The binder covers a surface of a Streptomyces PadR family transcriptional regulator made up of two helices and the long loop between them. The helices carry many glutamates and arginines around a few nonpolar side chains, and the loop adds aromatic residues and proline. The binder is a three-helix miniprotein of 63 residues. Nothing here was measured: both structures and outcomes are computed predictions.

Target sequence: MLELSILGFLYEEPLHGYELKERIKALSGHVRPVSDGALYPAITRLVDAGLLDQHTEPGSGAAPRRILSLTDTGRADLLERLRHPKQAEITDQVRFNTLLSFLRHLGDPREQAAVLRRRQEFLLAPTSFFYEDGEPVRAEQAGDLFRQGMLRVARATGTAERAWLAEAIELLEA

Starting binder: NLTEEEEAEEFYETEKKIRERAIAKAKARGDKKLEDIATKSLEFIQKVHEKFGPIFLMEYMSQ

Computed backbone of the complex, before any changes:
Amino acid sequence: MLELSILGFLYEEPLHGYELKERIKALSGHVRPVSDGALYPAITRLVDAGLLDQHTEPGSGAAPRRILSLTDTGRADLLERLRHPKQAEITDQVRFNTLLSFLRHLGDPREQAAVLRRRQEFLLAPTSFFYEDGEPVRAEQAGDLFRQGMLRVARATGTAERAWLAEAIELLEA
Amino acid sequence: NLTEEEEAEEFYETEKKIRERAIAKAKARGDKKLEDIATKSLEFIQKVHEKFGPIFLMEYMSQ
């Protein structure tokens, strides 16, 4: 997902390396901060793949700055990643939130809705780990206060997401 | 506890409405895959609600 975030922010405009880092940090940084050890190797891979251009700007009395921009191939690659996300990008909440952050770049509401429908299908499907012999497995014990809190938050979040997806898909297909 | 049961019944009604809306929209646009998934999802929560009650359903869907 780091590559998607790099491509997604650069889709709108070229950015200085530190600006890109700060935007990615803001997007996902409250739980998973972005280290230089992860960021710069990802940038190098994208440059080597022809998806980014990297230019050094001379500074008047300041250290040189590195400016990153998307190539035409990089723009097409981003749009393809957004149209056809991998299944893990649909099923993992953090990865799906990253996808949502850049879905506006698709421009076609029907393509945006198609991605949201994949998430909706996932969230509506019954979970298989709660079945035995075709019957739902009853929770054996209530658990402690902290487990009850985790479960309460999880179901409220699930209900809110399912409701929002239904509304968003309707708006995109209107 | 009447408050807990009332909360669970509201949870069930909300999840039921979400699925009914998804079914109606899937039918309107000819999306047979989503229609099938959402219909089976609705039938499942209705069956669990009827057989085990709303508190069980709410706890089950939290896992």

Each step makes one mutation in the parent, the best binder so far. Residues numbered above 100 belong to the target, and all others named here belong to the binder.

## Step 1: S to F at position 41

S41, in the binder's second helix, rests against target L124 and hydrogen bonds to its backbone. The predicted effect on affinity is strongly detrimental, and the parent stays. The mutant cannot be placed on the target with confidence. Phenylalanine has no hydroxyl to make the bond, and its ring is probably too bulky here.

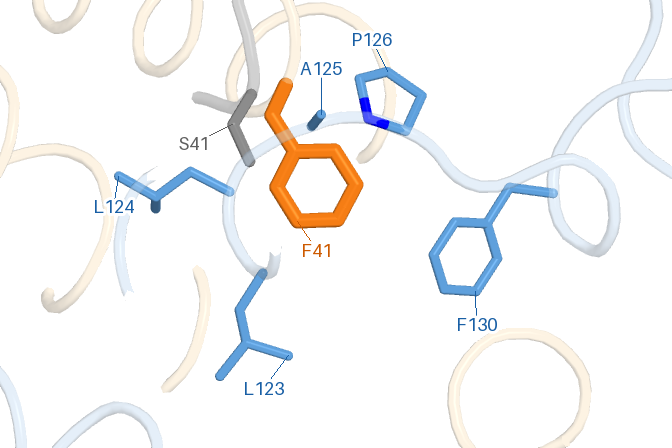
S to F at position 41, with the old side chain in gray, the new one in orange and target residues, including L124, A125 and P126, in blue. Dashes in these pictures mark polar contacts in a single prediction; the discussion ignores those that don't recur across predictions.

## Step 2: A to V at position 22

A22, in the first helix, only grazes target Q120 and L124. The computed read on this mutation is a probable gain in affinity, and V22 is carried forward. Valine packs against both residues, so its two extra methyl groups likely fill a gap. Nearby, binder K25 loses its salt bridge to E170.

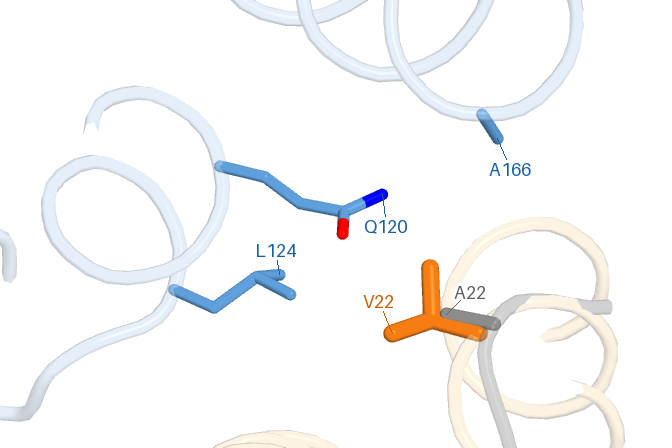
A to V at position 22, with target Q120, L124 and A166.

## Step 3: K to H at position 25

K25, a turn further along, still leans on target E170. The binder bearing histidine is predicted to stick better than the parent, and H25 is kept. It holds the E170 contact and adds a hydrogen bond to E173, which may be worth more than a flexible lysine with no salt bridge.

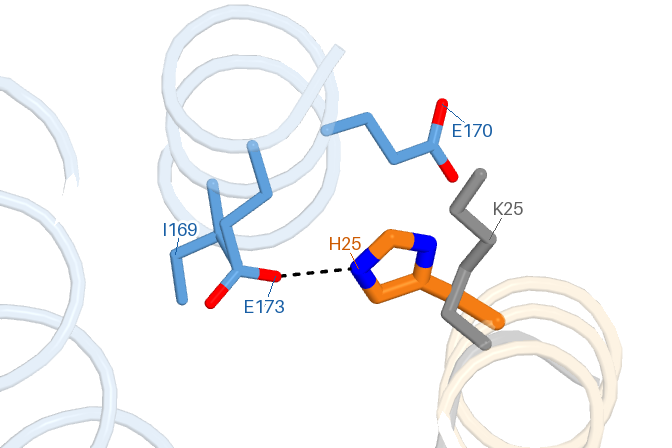
K to H at position 25, with target I169, E170 and E173.

## Step 4: R to Q at position 19

R19, in the first helix, lies against target L124, close to the like charge of R162. The expected effect on affinity is a large loss, so R19 stays. Glutamine still touches L124 and removes the apparent repulsion, so the contacts do not explain the result. Positive charge here may matter in a less direct way.

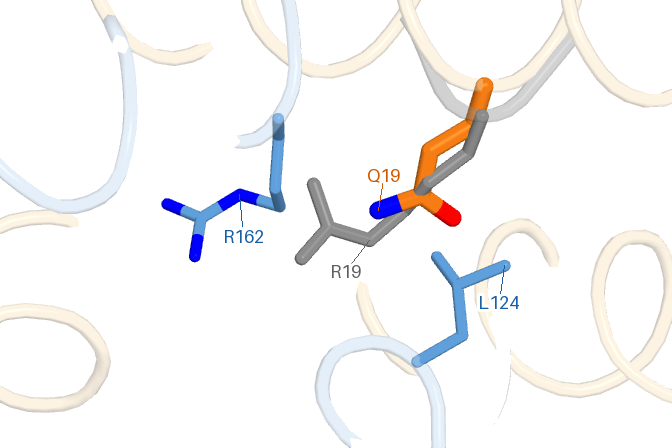
R to Q at position 19, with target L124 and R162.

## Step 5: Q to S at position 63

Q63, the binder's last residue, brushes S128 and A139 in the target loop. The prediction reads as probably no real difference, and the parent is unchanged. Serine makes no lasting contact, but there was apparently little to lose.

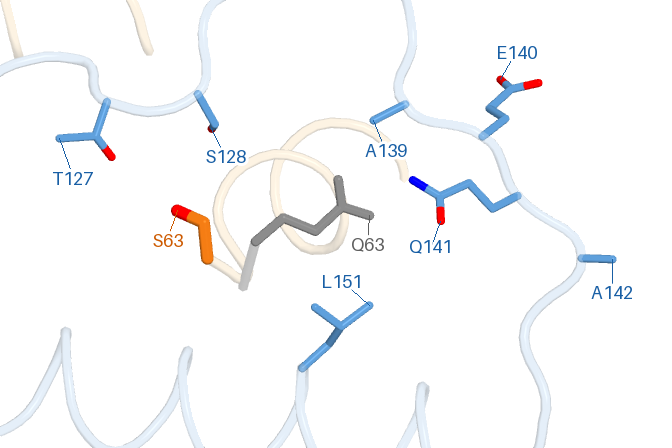
Q to S at position 63, with target residues including S128 and A139.

## Step 6: F to S at position 44

F44, in the second helix, sits against the target loop aromatics F129 and Y131. With serine, the binder is expected to hold about as well as the parent, which is retained. Only a faint contact with F129 remains, suggesting that this aromatic packing contributes little.

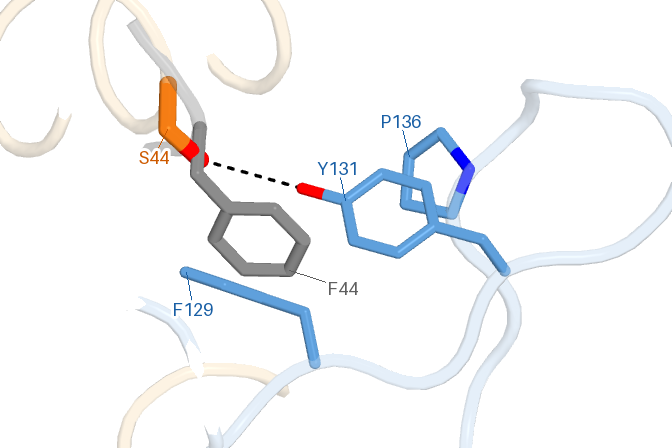
F to S at position 44, with target F129, Y131 and P136.

## Step 7: R to D at position 21

R21, in the first helix, lies along target E167 and E170 and forms a salt bridge with the latter. The modelled effect on affinity is detrimental, and the mutation is dropped. Aspartate finds no stable partner on the target. It is short and brings a negative charge toward two glutamates, probably replacing attraction with repulsion.

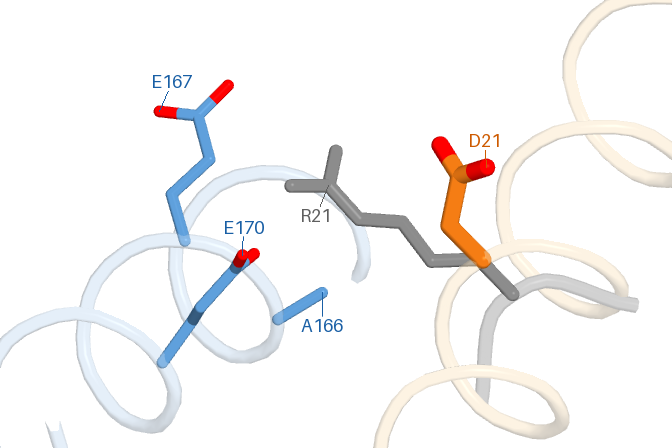
R to D at position 21, with target A166, E167 and E170.

## Step 8: I to S at position 18

I18, in the first helix, packs against target R162 and A163. The computed read is a large loss in affinity, so I18 stays. Serine hardly reaches either residue. The likely cost is nonpolar packing, since a small polar group cannot cover the alanine and the arginine's carbon chain as isoleucine does.

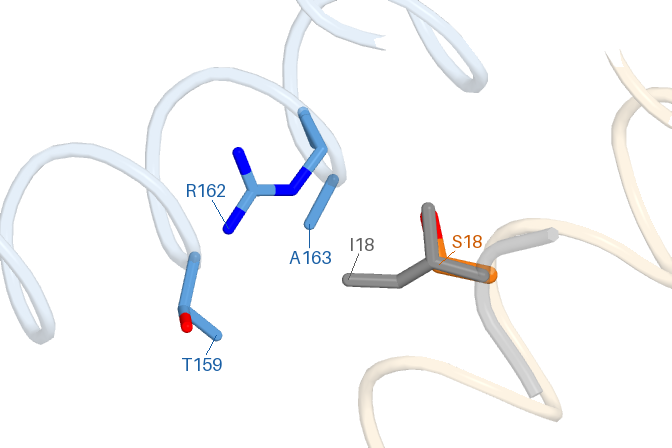
I to S at position 18, with target T159, R162 and A163.

## Step 9: I to R at position 37

I37, in the second helix, contacts target E121 and L124. The binder bearing arginine is predicted to stick less well than the parent and is set aside. R37 touches E121 without forming a salt bridge and gives up L124, while binder K33 loses its own bridge to E121. The added charge seems to disturb an existing pair and sacrifice nonpolar contact.

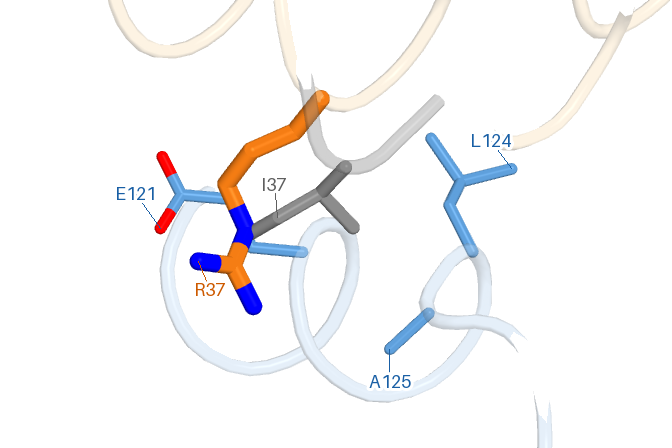
I to R at position 37, with target E121, L124 and A125.

## Step 10: Q to N at position 63

The terminal Q63 has only its light contacts with target S128 and A139. No real effect on affinity is expected, and glutamine stays. Asparagine makes a hydrogen bond to the backbone of V137, but at a mobile chain end such a bond may do little more than replace one to water.

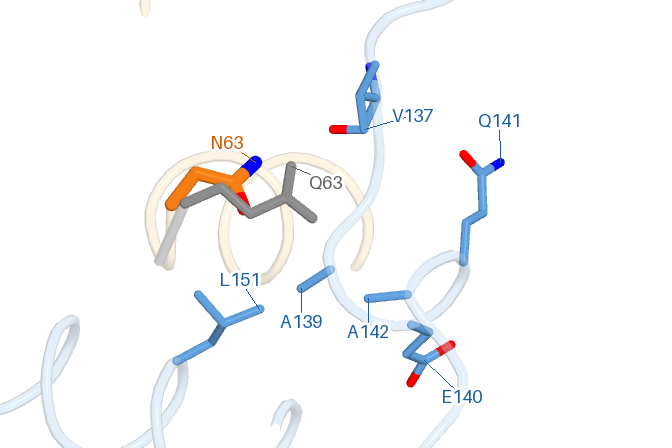
Q to N at position 63, with target residues including V137 and A139.

## Step 11: H to Q at position 25

H25 rests on target E170 and hydrogen bonds to E173. The prediction points to a probable loss in affinity, so histidine remains. Glutamine bonds to the backbone of A166 instead, leaving both glutamates, and binder R21 loses its packing against E170. As in the comparison with lysine, the ring's advantage seems to be engaging E170 and E173 together.

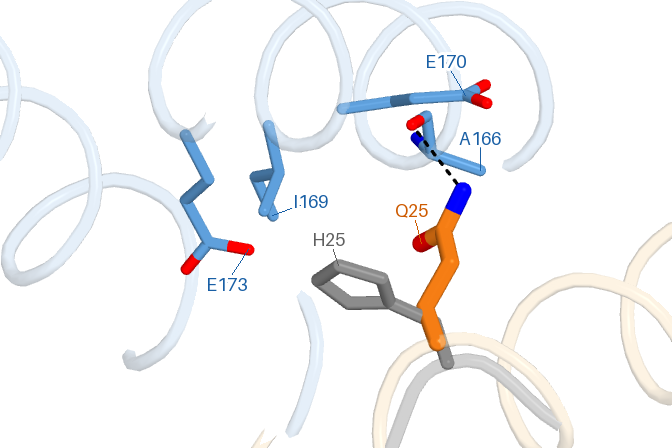
H to Q at position 25, with target A166, E170 and E173.

## Step 12: S to M at position 41

S41 touches target L124 and bonds to its backbone. With methionine, the binder is modelled as holding less well than the parent, which stands. M41 reaches P126 and F129 but loses both interactions with L124. The new packing apparently cannot make up for serine's close fit and hydrogen bond.

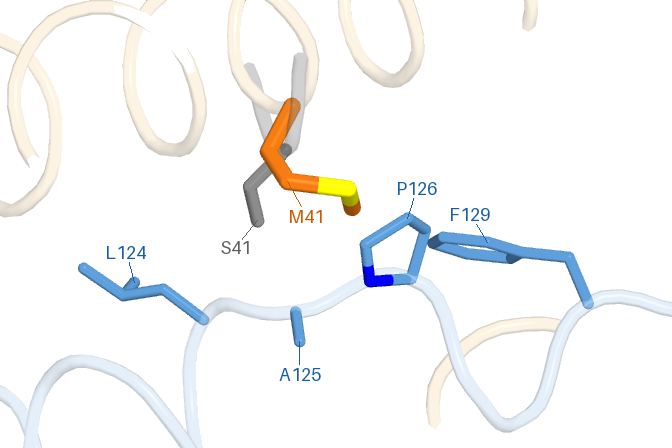
S to M at position 41, with target L124, P126 and F129.

## Step 13: L to M at position 34

L34, early in the second helix, packs against target Q120. The predicted effect on affinity is beneficial, and M34 joins the parent. Methionine touches both Q120 and E121. Its longer, unbranched chain probably fits more easily along the carbon portions of these polar residues.

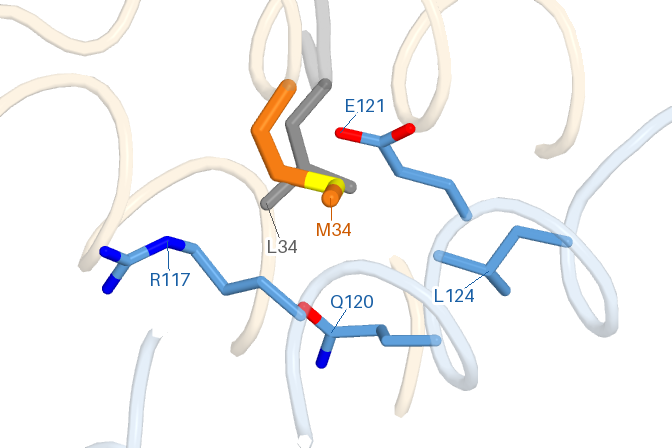
L to M at position 34, with target R117, Q120, E121 and L124.

## Step 14: R to K at position 19

R19 still lies on target L124, near R162. The computed read is probably no real change, and arginine is retained. Lysine only skims L124, and binder M34 loses contact with Q120. Since lysine is tolerated and glutamine is not, positive charge may matter more here than packing, although no salt bridge to the target accounts for it.

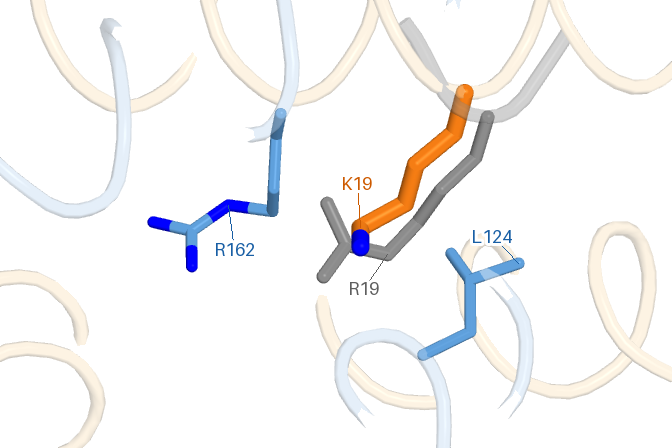
R to K at position 19, with target L124 and R162.

## Step 15: K to R at position 51

K51, late in the second helix, packs against E135 of the target loop and forms a salt bridge with it. The binder bearing arginine is predicted to stick about as well as the parent, so K51 stays. The packing goes but the bridge survives, suggesting that either positive side chain serves.

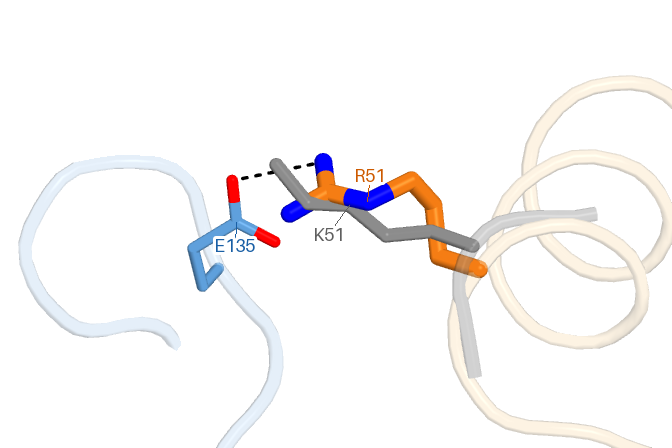
K to R at position 51, with target E135.

## Step 16: F to Y at position 11

F11, in the first helix, lies against target R155. The expected effect on affinity is negligible, and the mutation is not kept. Tyrosine makes the same contact, and its hydroxyl appears to add nothing to what the ring provides.

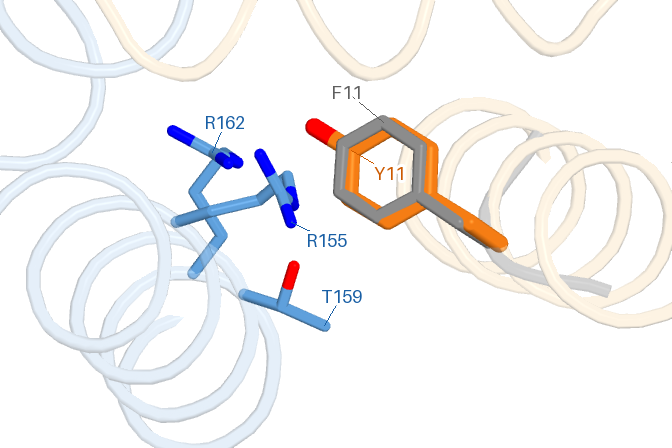
F to Y at position 11, with target R155, T159 and R162.

## Step 17: R to T at position 29

R29, at the end of the first helix, touches target E173 in a salt bridge but also sits near the positive R117. The prediction reads as little or no difference, leaving the parent in place. Threonine scarcely meets E173, while binder D31 gains a bridge to R117. That pair and the relieved repulsion may offset the lost bridge.

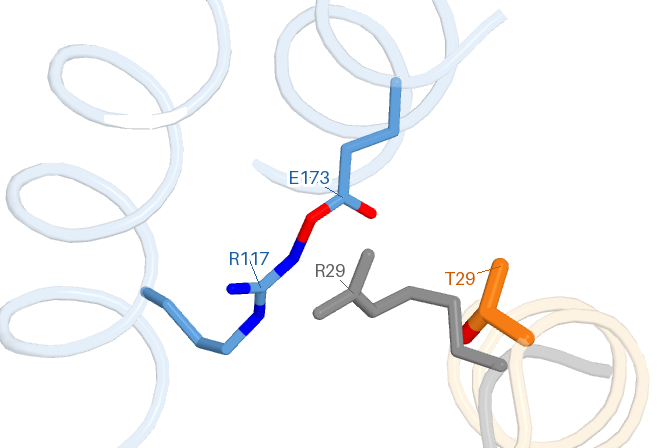
R to T at position 29, with target R117 and E173.

## Step 18: S to E at position 41

S41 retains its contact and backbone hydrogen bond with target L124. With glutamate, the binder is predicted to stick far less well than the parent, so serine stays. E41 presses against L124, A125 and P126 without the hydrogen bond, and binder F56 loses contact with R138. Size is again a likely problem, perhaps compounded by a partly buried charge.

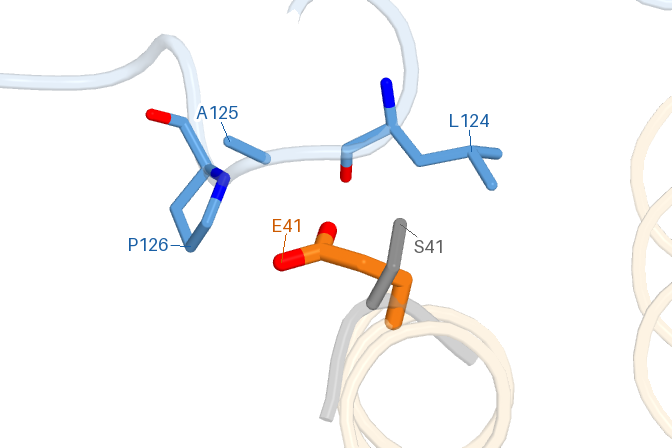
S to E at position 41, with target L124, A125 and P126.

## The resulting binder

The best design comes from step 13 and combines A to V at position 22, K to H at position 25 and L to M at position 34. Its predicted binding is far better than that of the starting binder, and its interface is modelled with confidence.

Final binder: NLTEEEEAEEFYETEKKIRERVIAHAKARGDKKMEDIATKSLEFIQKVHEKFGPIFLMEYMSQ

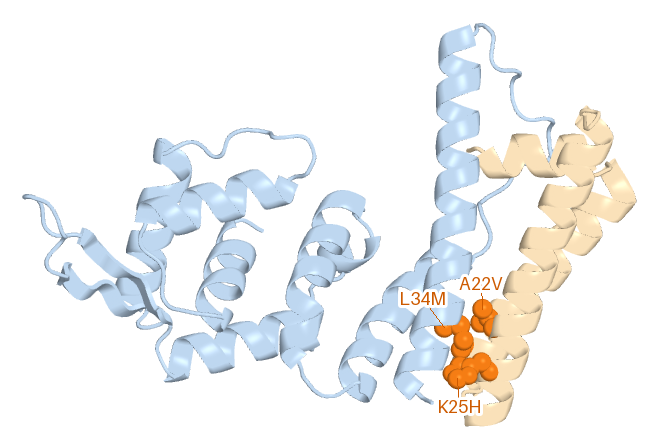
The final complex, with the target in pale blue, the binder in pale orange and side chains that differ from the start as orange spheres.

## What this target wants

The predictions favor close nonpolar packing against the target's helices: isoleucine at binder position 18 on R162 and A163, valine at 22 on Q120 and L124, methionine at 34 on Q120 and E121, and isoleucine over arginine at 37. At position 41 they favor a small serine bonded to the L124 backbone. The acidic patch of E167, E170 and E173 is best met by arginine at 21 and histidine at 25, and position 19 appears to need a positive charge.

Other positions are more forgiving. F or Y serves at 11 and K or R at 51, and the mutations tried at 29, 44 and 63 make little predicted difference. The changes to avoid, by the same predictions, are a larger side chain at 41, a small polar one at 18, an acid at 21, arginine at 37 and glutamine at 19 or 25.